Mutational analysis of a nanobody designed against a bacterial four-helix bundle protein

Target, a bacterial four-helix bundle protein (possibly a single domain): MCTLAEPSTLQKKAEIFLEKDVYPLLKNFPQSEKFSLSQEIKQSCFKLIRASVMANNLKVVKKRVEWLEEADAEKTLLLVLFGVARTQKYITQKKLL

Starting nanobody (VHH), numbered sequentially along the chain: QVQLQESGGGLEQPGGSLRLSCATSGVTGPIKVLGWYRQAPGKQRELVATFYNGDLIVYADFVEGRFTISRDNAKNTVYLQMNGLRPEDTAVYYCHAIIYNSATGRYRKYWGQGTQVTVSS

Predicted complex (target, then binder):
Amino acid sequence: MCTLAEPSTLQKKAEIFLEKDVYPLLKNFPQSEKFSLSQEIKQSCFKLIRASVMANNLKVVKKRVEWLEEADAEKTLLLVLFGVARTQKYITQKKLL
Amino acid sequence: QVQLQESGGGLEQPGGSLRLSCATSGVTGPIKVLGWYRQAPGKQRELVATFYNGDLIVYADFVEGRFTISRDNAKNTVYLQMNGLRPEDTAVYYCHAIIYNSATGRYRKYWGQGTQVTVSS
Repeated sequence: MCTLAEPSTLQKKAEIFLEKDVYPLLKNFPQSEKFSLSQEIKQSCFKLIRASVMANNLKVVKKRVEWLEEADAEKTLLLVLFGVARTQKYITQKKLL
Repeated sequence: QVQLQESGGGLEQPGGSLRLSCATSGVTGPIKVLGWYRQAPGKQRELVATFYNGDLIVYADFVEGRFTISRDNAKNTVYLQMNGLRPEDTAVYYCHAIIYNSATGRYRKYWGQGTQVTVSS
């Protein structure tokens, strides 16, 4: 088994988070949120994954750091979005990240 | 560039009150998140209260109605009114923002320097 580019730990964690935590939680969101809060959460997850892929694949250290900073911002935004969801009582879960 | 400057921390007795302020400057794009985190010794930094997308407010469960976040857009300042202070509220309180950079199309996270809040009996 040889992979030419292993996913980074950040990339793998973000992909698993989307698959195992985010999609199941979004099933419980009302349809009125489909193009608002639910979409915002999915898009932030996609941006986190994209930033992780870029940081993993770029060779220039300065550029990798810039993408990791974006990933950190998206992770923080996701935590706030789950706070909104909890305030609206769409979820009752403790911390997810 | 973007600067967040906290003030208003100090020493209080249990049941007392404090008002924290965070002045923002250098902001050239839309603010997505603006609010407060705290970090007690030996603990991870945790959300206290924040504005999301201008109008929505999120409070941590431990706030239990004791703290109120507010803002004055004319002064570019966000406030945290802290009432019913408890010893477990002792921490460094940080102003925090996530701001859109239109030149790069990306969000970026910013922190203030922190202000100490100490509650002792």

All structures and binding outcomes below are computational predictions, and none was measured.

1. The first variant carried V33L in the nanobody's CDR1, where valine packed against target V80. The modelled interaction became much stronger, and the mutation was kept. Leucine retained V80 and also reached target L77, while binder K32 lost its salt bridge to target E40. The longer side chain probably filled this hydrophobic part of the helix surface better.

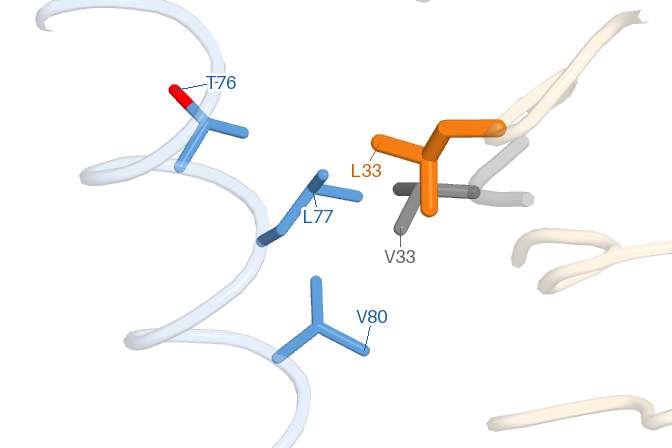
V33L beside target T76, L77 and V80, with the old side chain in gray, the new one in orange and target residues in blue. Dashes in these pictures mark polar contacts in a single prediction; the text follows the consensus of the predictions, so the two can differ.

2. Y107R replaced a CDR3 tyrosine that made a backbone hydrogen bond to target E70. This variant scored below the best design so far and was dropped. Arginine formed a salt bridge with target E74, but the E70 bond disappeared and the new positive charge lay near target K47. In this setting, those costs may have outweighed the added ion pair.

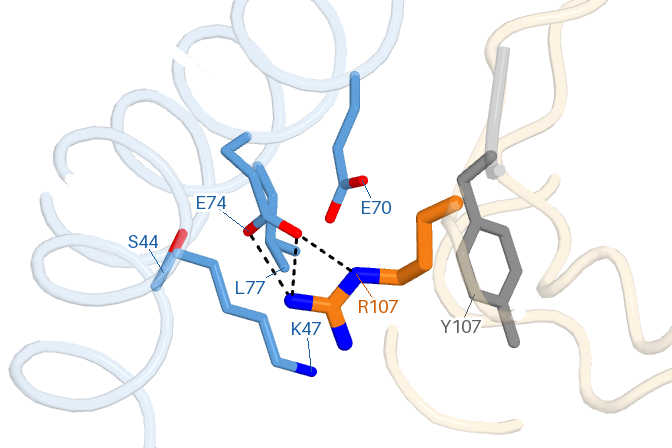
Y107R with target K47, E70 and E74.

3. I98L, R106I and Y107T were combined in CDR3. I98 had packed against target A73, T76 and L77, R106 had rested on W67 and E70, and Y107 had made its backbone bond to E70. The modelled interface deteriorated sharply, and the set was discarded. L98 no longer touched T76 and I106 lost W67, although T107 kept the E70 bond and added A73. Reduced packing was a plausible cause, but no single mutation could be blamed.

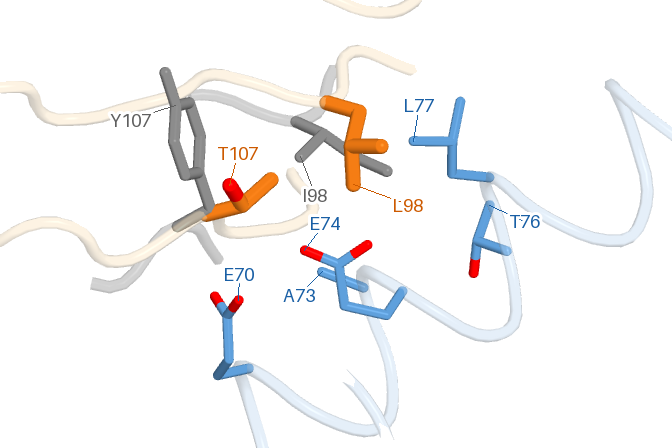
I98L and Y107T near target E70, A73, T76 and L77.

4. The next variant combined Y52D, I98A and R108H. In CDR2, Y52 had hydrogen-bonded to target E40 and packed against L77 and L81. I98 had covered target A73, T76 and L77, and R108 had formed a salt bridge with E69. Predicted binding was far weaker, and none of the three was retained. No reliable complex emerged. An acid near E40, a smaller hydrophobic side chain and removal of the arginine could each have contributed.

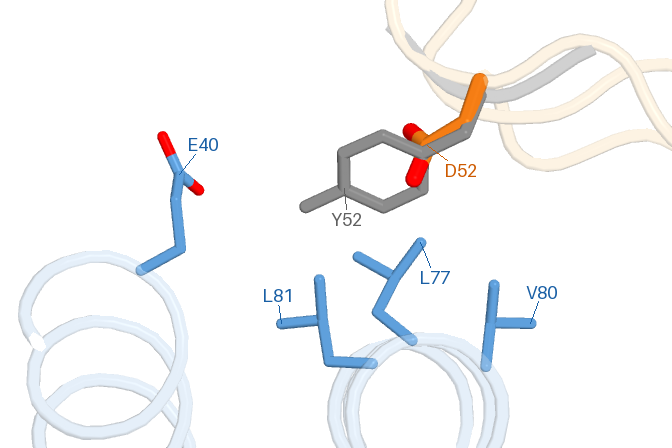
Y52D, laid onto the earlier design's pose, with target E40, L77, V80 and L81.

5. I98V alone shortened the isoleucine that lay across target A73, T76 and L77. The variant scored far below the best design so far, so isoleucine stayed. Valine touched only L77. It has one carbon fewer, and the result suggested that this position needed enough bulk to span adjacent turns of the target helix.

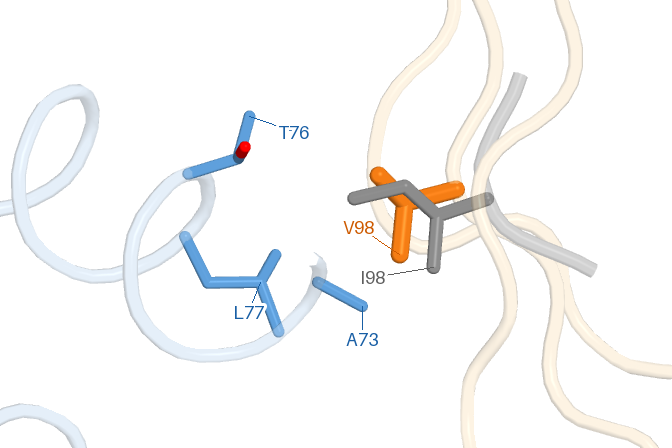
I98V against target A73, T76 and L77.

6. K109L altered a CDR3 lysine that formed a salt bridge with target D72, hydrogen-bonded to T76 and packed against both residues and A73. The modelled interaction weakened greatly, and the mutation was rejected. The nanobody could no longer be placed with confidence. Leucine cannot donate a side-chain hydrogen bond, so it probably left D72 and T76 without a polar partner.

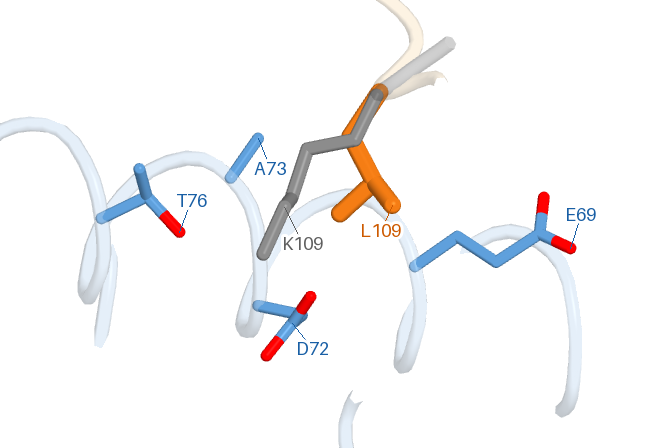
K109L near target D72, A73 and T76.

7. K109R exchanged the same lysine, with its contacts to target D72, A73 and T76, for the other strongly basic residue. This variant was predicted to bind more weakly and was not kept. Arginine preserved the D72 salt bridge and the T76 hydrogen bond but stopped packing against D72 and A73. Its broad guanidinium group may have fitted less closely, implying that shape mattered alongside polarity.

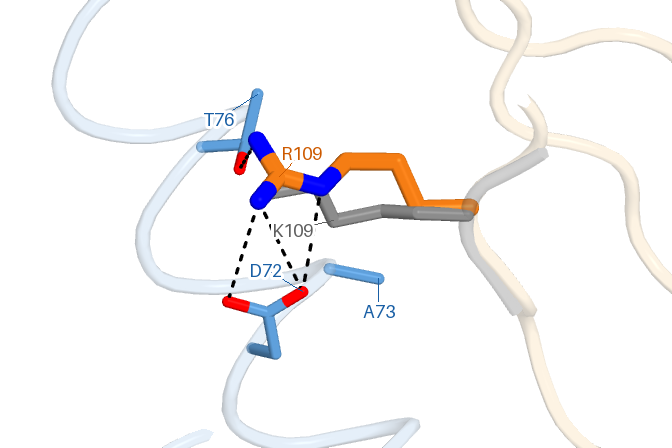
K109R with target D72, A73 and T76.

8. L33I, R106T and R108L were introduced together. L33 had packed against target L77 and V80, R106 had lain on W67 and E70, and R108 had paired with E69. The result fell far below the best design so far and was set aside. No dependable binding mode was found. Removing two arginines that faced an acidic surface may have been costly, as may the altered branching at position 33, but their effects could not be separated.

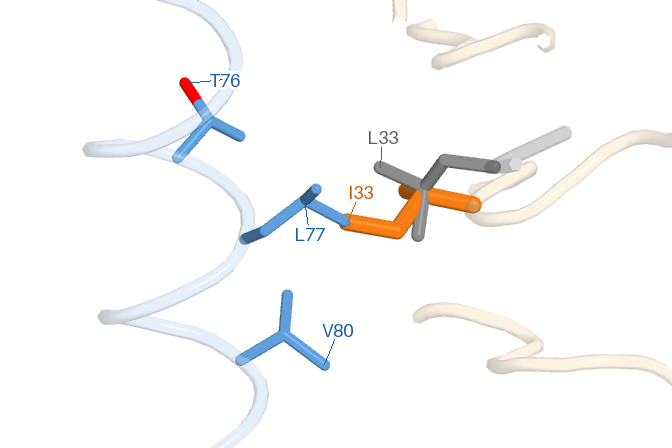
L33I beside target T76, L77 and V80.

9. Y52G and V58M in CDR2 were combined with T104F in CDR3. Y52 had contacted target E40, L77 and L81, V58 had packed against V80 and V84, and T104 had touched E66. The modelled interface deteriorated severely, and the combination was abandoned. The position of the nanobody was too uncertain to assign contacts. Glycine would have removed the side-chain packing at position 52, although the two larger replacements might also have fitted poorly.

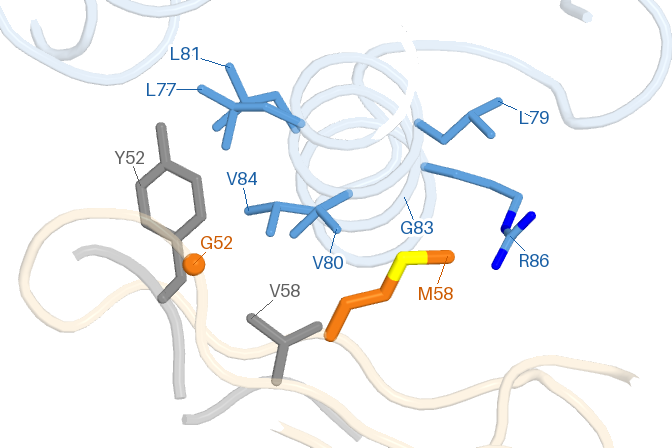
V58M and Y52G near target L77, V80, L81 and V84.

10. T104F was then tested alone, replacing the threonine that rested against target E66. Predicted binding was much weaker, so threonine remained. Phenylalanine still touched E66, and binder R106 even gained a salt bridge with target E70, so the contacts did not explain the drop. This mutation could by itself have accounted for much of the loss in variant 9.

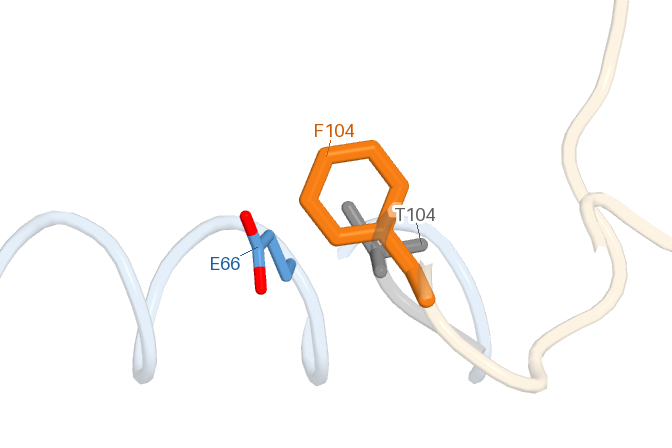
T104F next to target E66.

11. Y52I, V58T and I98L changed the tyrosine contacting target E40, L77 and L81, the valine on V80 and V84, and the isoleucine on A73, T76 and L77. The variant scored about level with the best design so far and was not adopted. I52 touched only V80, T58 only V84, and L98 kept A73 and L77. Binder K32 regained its salt bridge with target E40, perhaps offsetting the lost contacts. Tyrosine at 52 and isoleucine at 98 were therefore replaceable, at least in this combination.

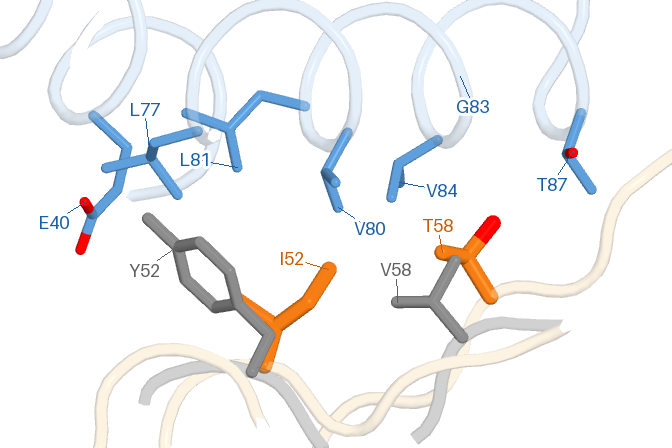
Y52I and V58T with target E40, L77, V80, L81 and V84.

12. Y52M, Y107E and K109N came next. Y52 had contacted target E40, L77 and L81, Y107 had made the backbone bond to E70, and K109 had engaged D72, A73 and T76. The modelled interface improved, and all three mutations were carried forward. M52 packed against L81. E107 kept the E70 bond and formed a salt bridge with target K47, although it lay near the like-charged E74. N109 hydrogen-bonded to T76 and to both the side chain and backbone of D72, while packing against A73. The gain could not be assigned to one mutation, but a neutral amide evidently could serve at position 109.

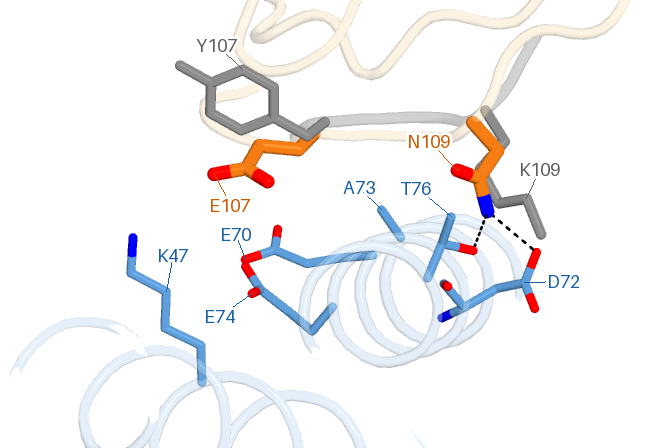
K109N and Y107E with target K47, E70, D72, E74 and T76.

13. R106K replaced an arginine that packed against target W67 and E70, formed a salt bridge with E70 and sat near the positive target R50. The modelled interaction was essentially unchanged, and arginine was retained. Lysine still covered W67 and E70, added packing against E66 and moved the salt bridge there. Either long, basic side chain appeared able to lie on the tryptophan and reach a glutamate.

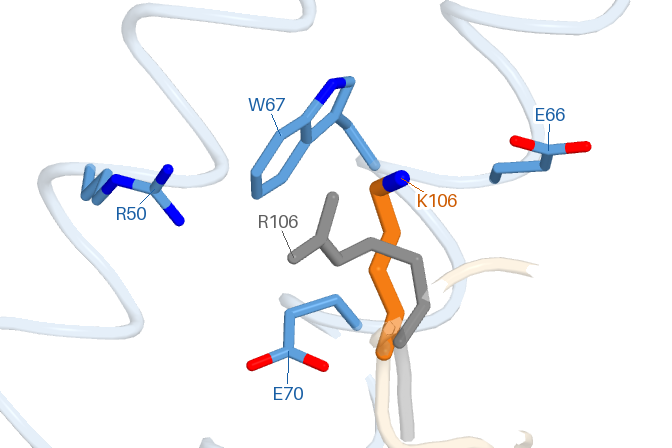
R106K among target R50, E66, W67 and E70.

14. L33Q put an amide in place of the leucine, which at this stage packed against target L77. The variant was predicted to bind far more weakly and was discarded. It yielded no credible docked structure. Glutamine is close to leucine in size, so the likely problem was a polar group on a hydrophobic surface with no hydrogen-bonding partner.

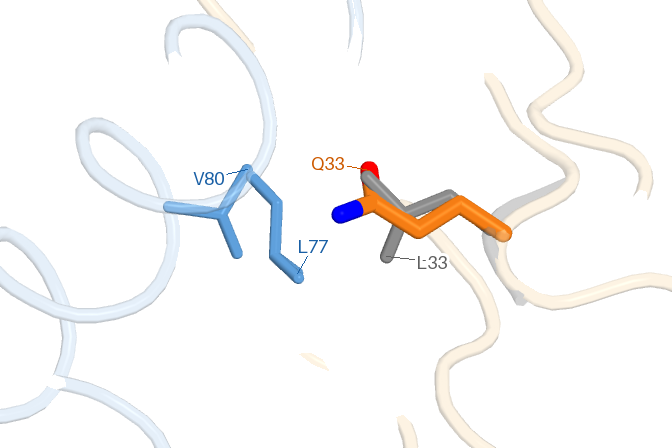
L33Q, laid onto the earlier design's pose, beside target L77 and V80.

15. T50S removed a methyl group from a CDR2 threonine that only grazed target V80. It scored below the best design so far, and threonine was kept. Serine made no persistent contact with the target. Elsewhere, binder L33 regained target V80 and binder E107 lost its backbone bond to target E70. The methyl group may have helped position neighbouring residues, although the contacts gave no clear explanation.

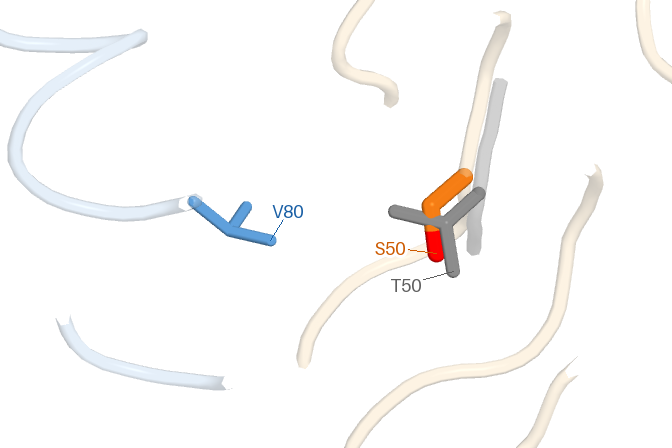
T50S near target V80.

16. E107R reversed the charge of the glutamate that paired with target K47, made a backbone bond to E70 and lay close to E74. The modelled interaction became stronger, and the mutation was retained. Arginine lost the E70 bond but formed a salt bridge with E74 and packed against K47. Binder K32 also recovered its salt bridge with target E40, to which binder N53 added a hydrogen bond. Replacing repulsion from E74 with attraction probably helped. In variant 2, arginine had replaced tyrosine among different neighbours and had not packed against K47, so its value appeared to depend on context.

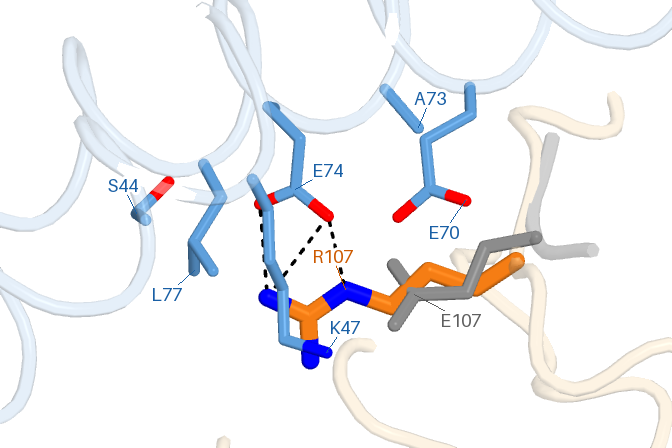
E107R with target K47, E70 and E74.

17. R108F replaced the CDR3 arginine that packed against target E69 and formed a salt bridge with it. Predicted binding stayed about the same, and the mutation was not adopted. Phenylalanine packed against E69 and E70, while binder R106 shifted its salt bridge from target E66 to E70. The added packing may have compensated for the lost ion pair.

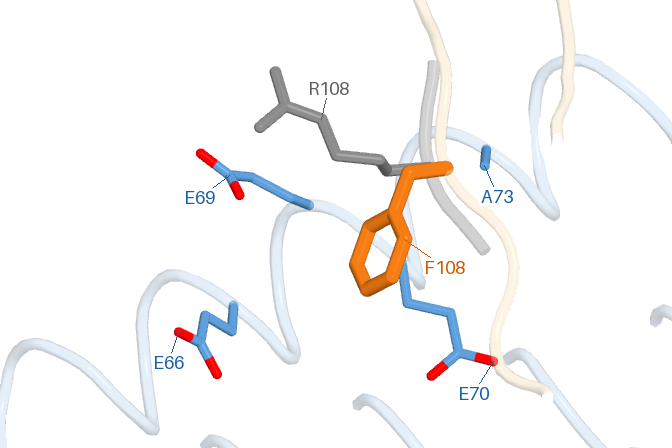
R108F beside target E66, E69, E70 and A73.

The best design overall was variant 16, which differed from the start by V33L, Y52M, Y107R and K109N. It was predicted to bind much more tightly than the starting nanobody, with a confidently modelled interface.

Final sequence: QVQLQESGGGLEQPGGSLRLSCATSGVTGPIKLLGWYRQAPGKQRELVATFMNGDLIVYADFVEGRFTISRDNAKNTVYLQMNGLRPEDTAVYYCHAIIYNSATGRRRNYWGQGTQVTVSS

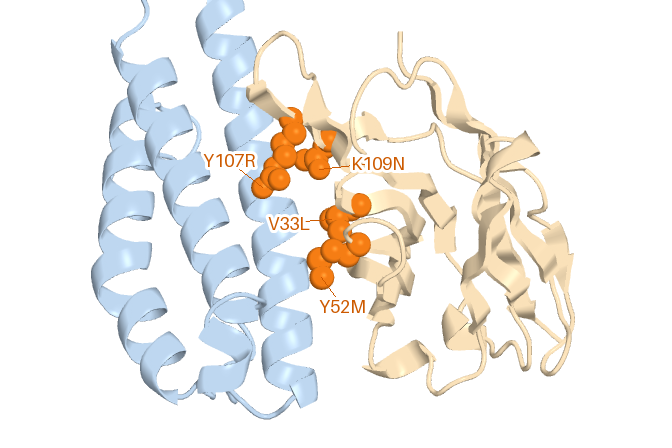
The final complex, with the target in pale blue, the nanobody in pale orange and side chains that differ from the start as orange spheres.

Overall, the predictions favored hydrophobic coverage of the target helix from A73 to V84. Binder L33 packed against target L77, and I98 against A73, T76 and L77. Binder M52, V58 and framework L47 covered target L81, V84 and V80, respectively. Leucine was the preferred residue at position 33, whereas position 52 accepted methionine or isoleucine within combined changes.

Around this patch, the models favored polar partners for the target's acidic residues. Binder K32 and N53 engaged target E40. Position 106 suited arginine or lysine, lying on target W67 and reaching E66 or E70. Arginine at 107 paired with target E74 but was favored only over glutamate in the later design, and position 108 accepted either arginine or phenylalanine against target E69. Position 109 suited a hydrogen-bond donor, asparagine or lysine, that could engage target D72 and T76 while packing against A73.

The predictions argued against a shorter or polar side chain at binder position 33, valine at 98, serine at 50, phenylalanine at 104, and leucine or arginine at 109. Close fit appeared to count as much as charge, since a new or preserved salt bridge did not guarantee a stronger modelled interaction.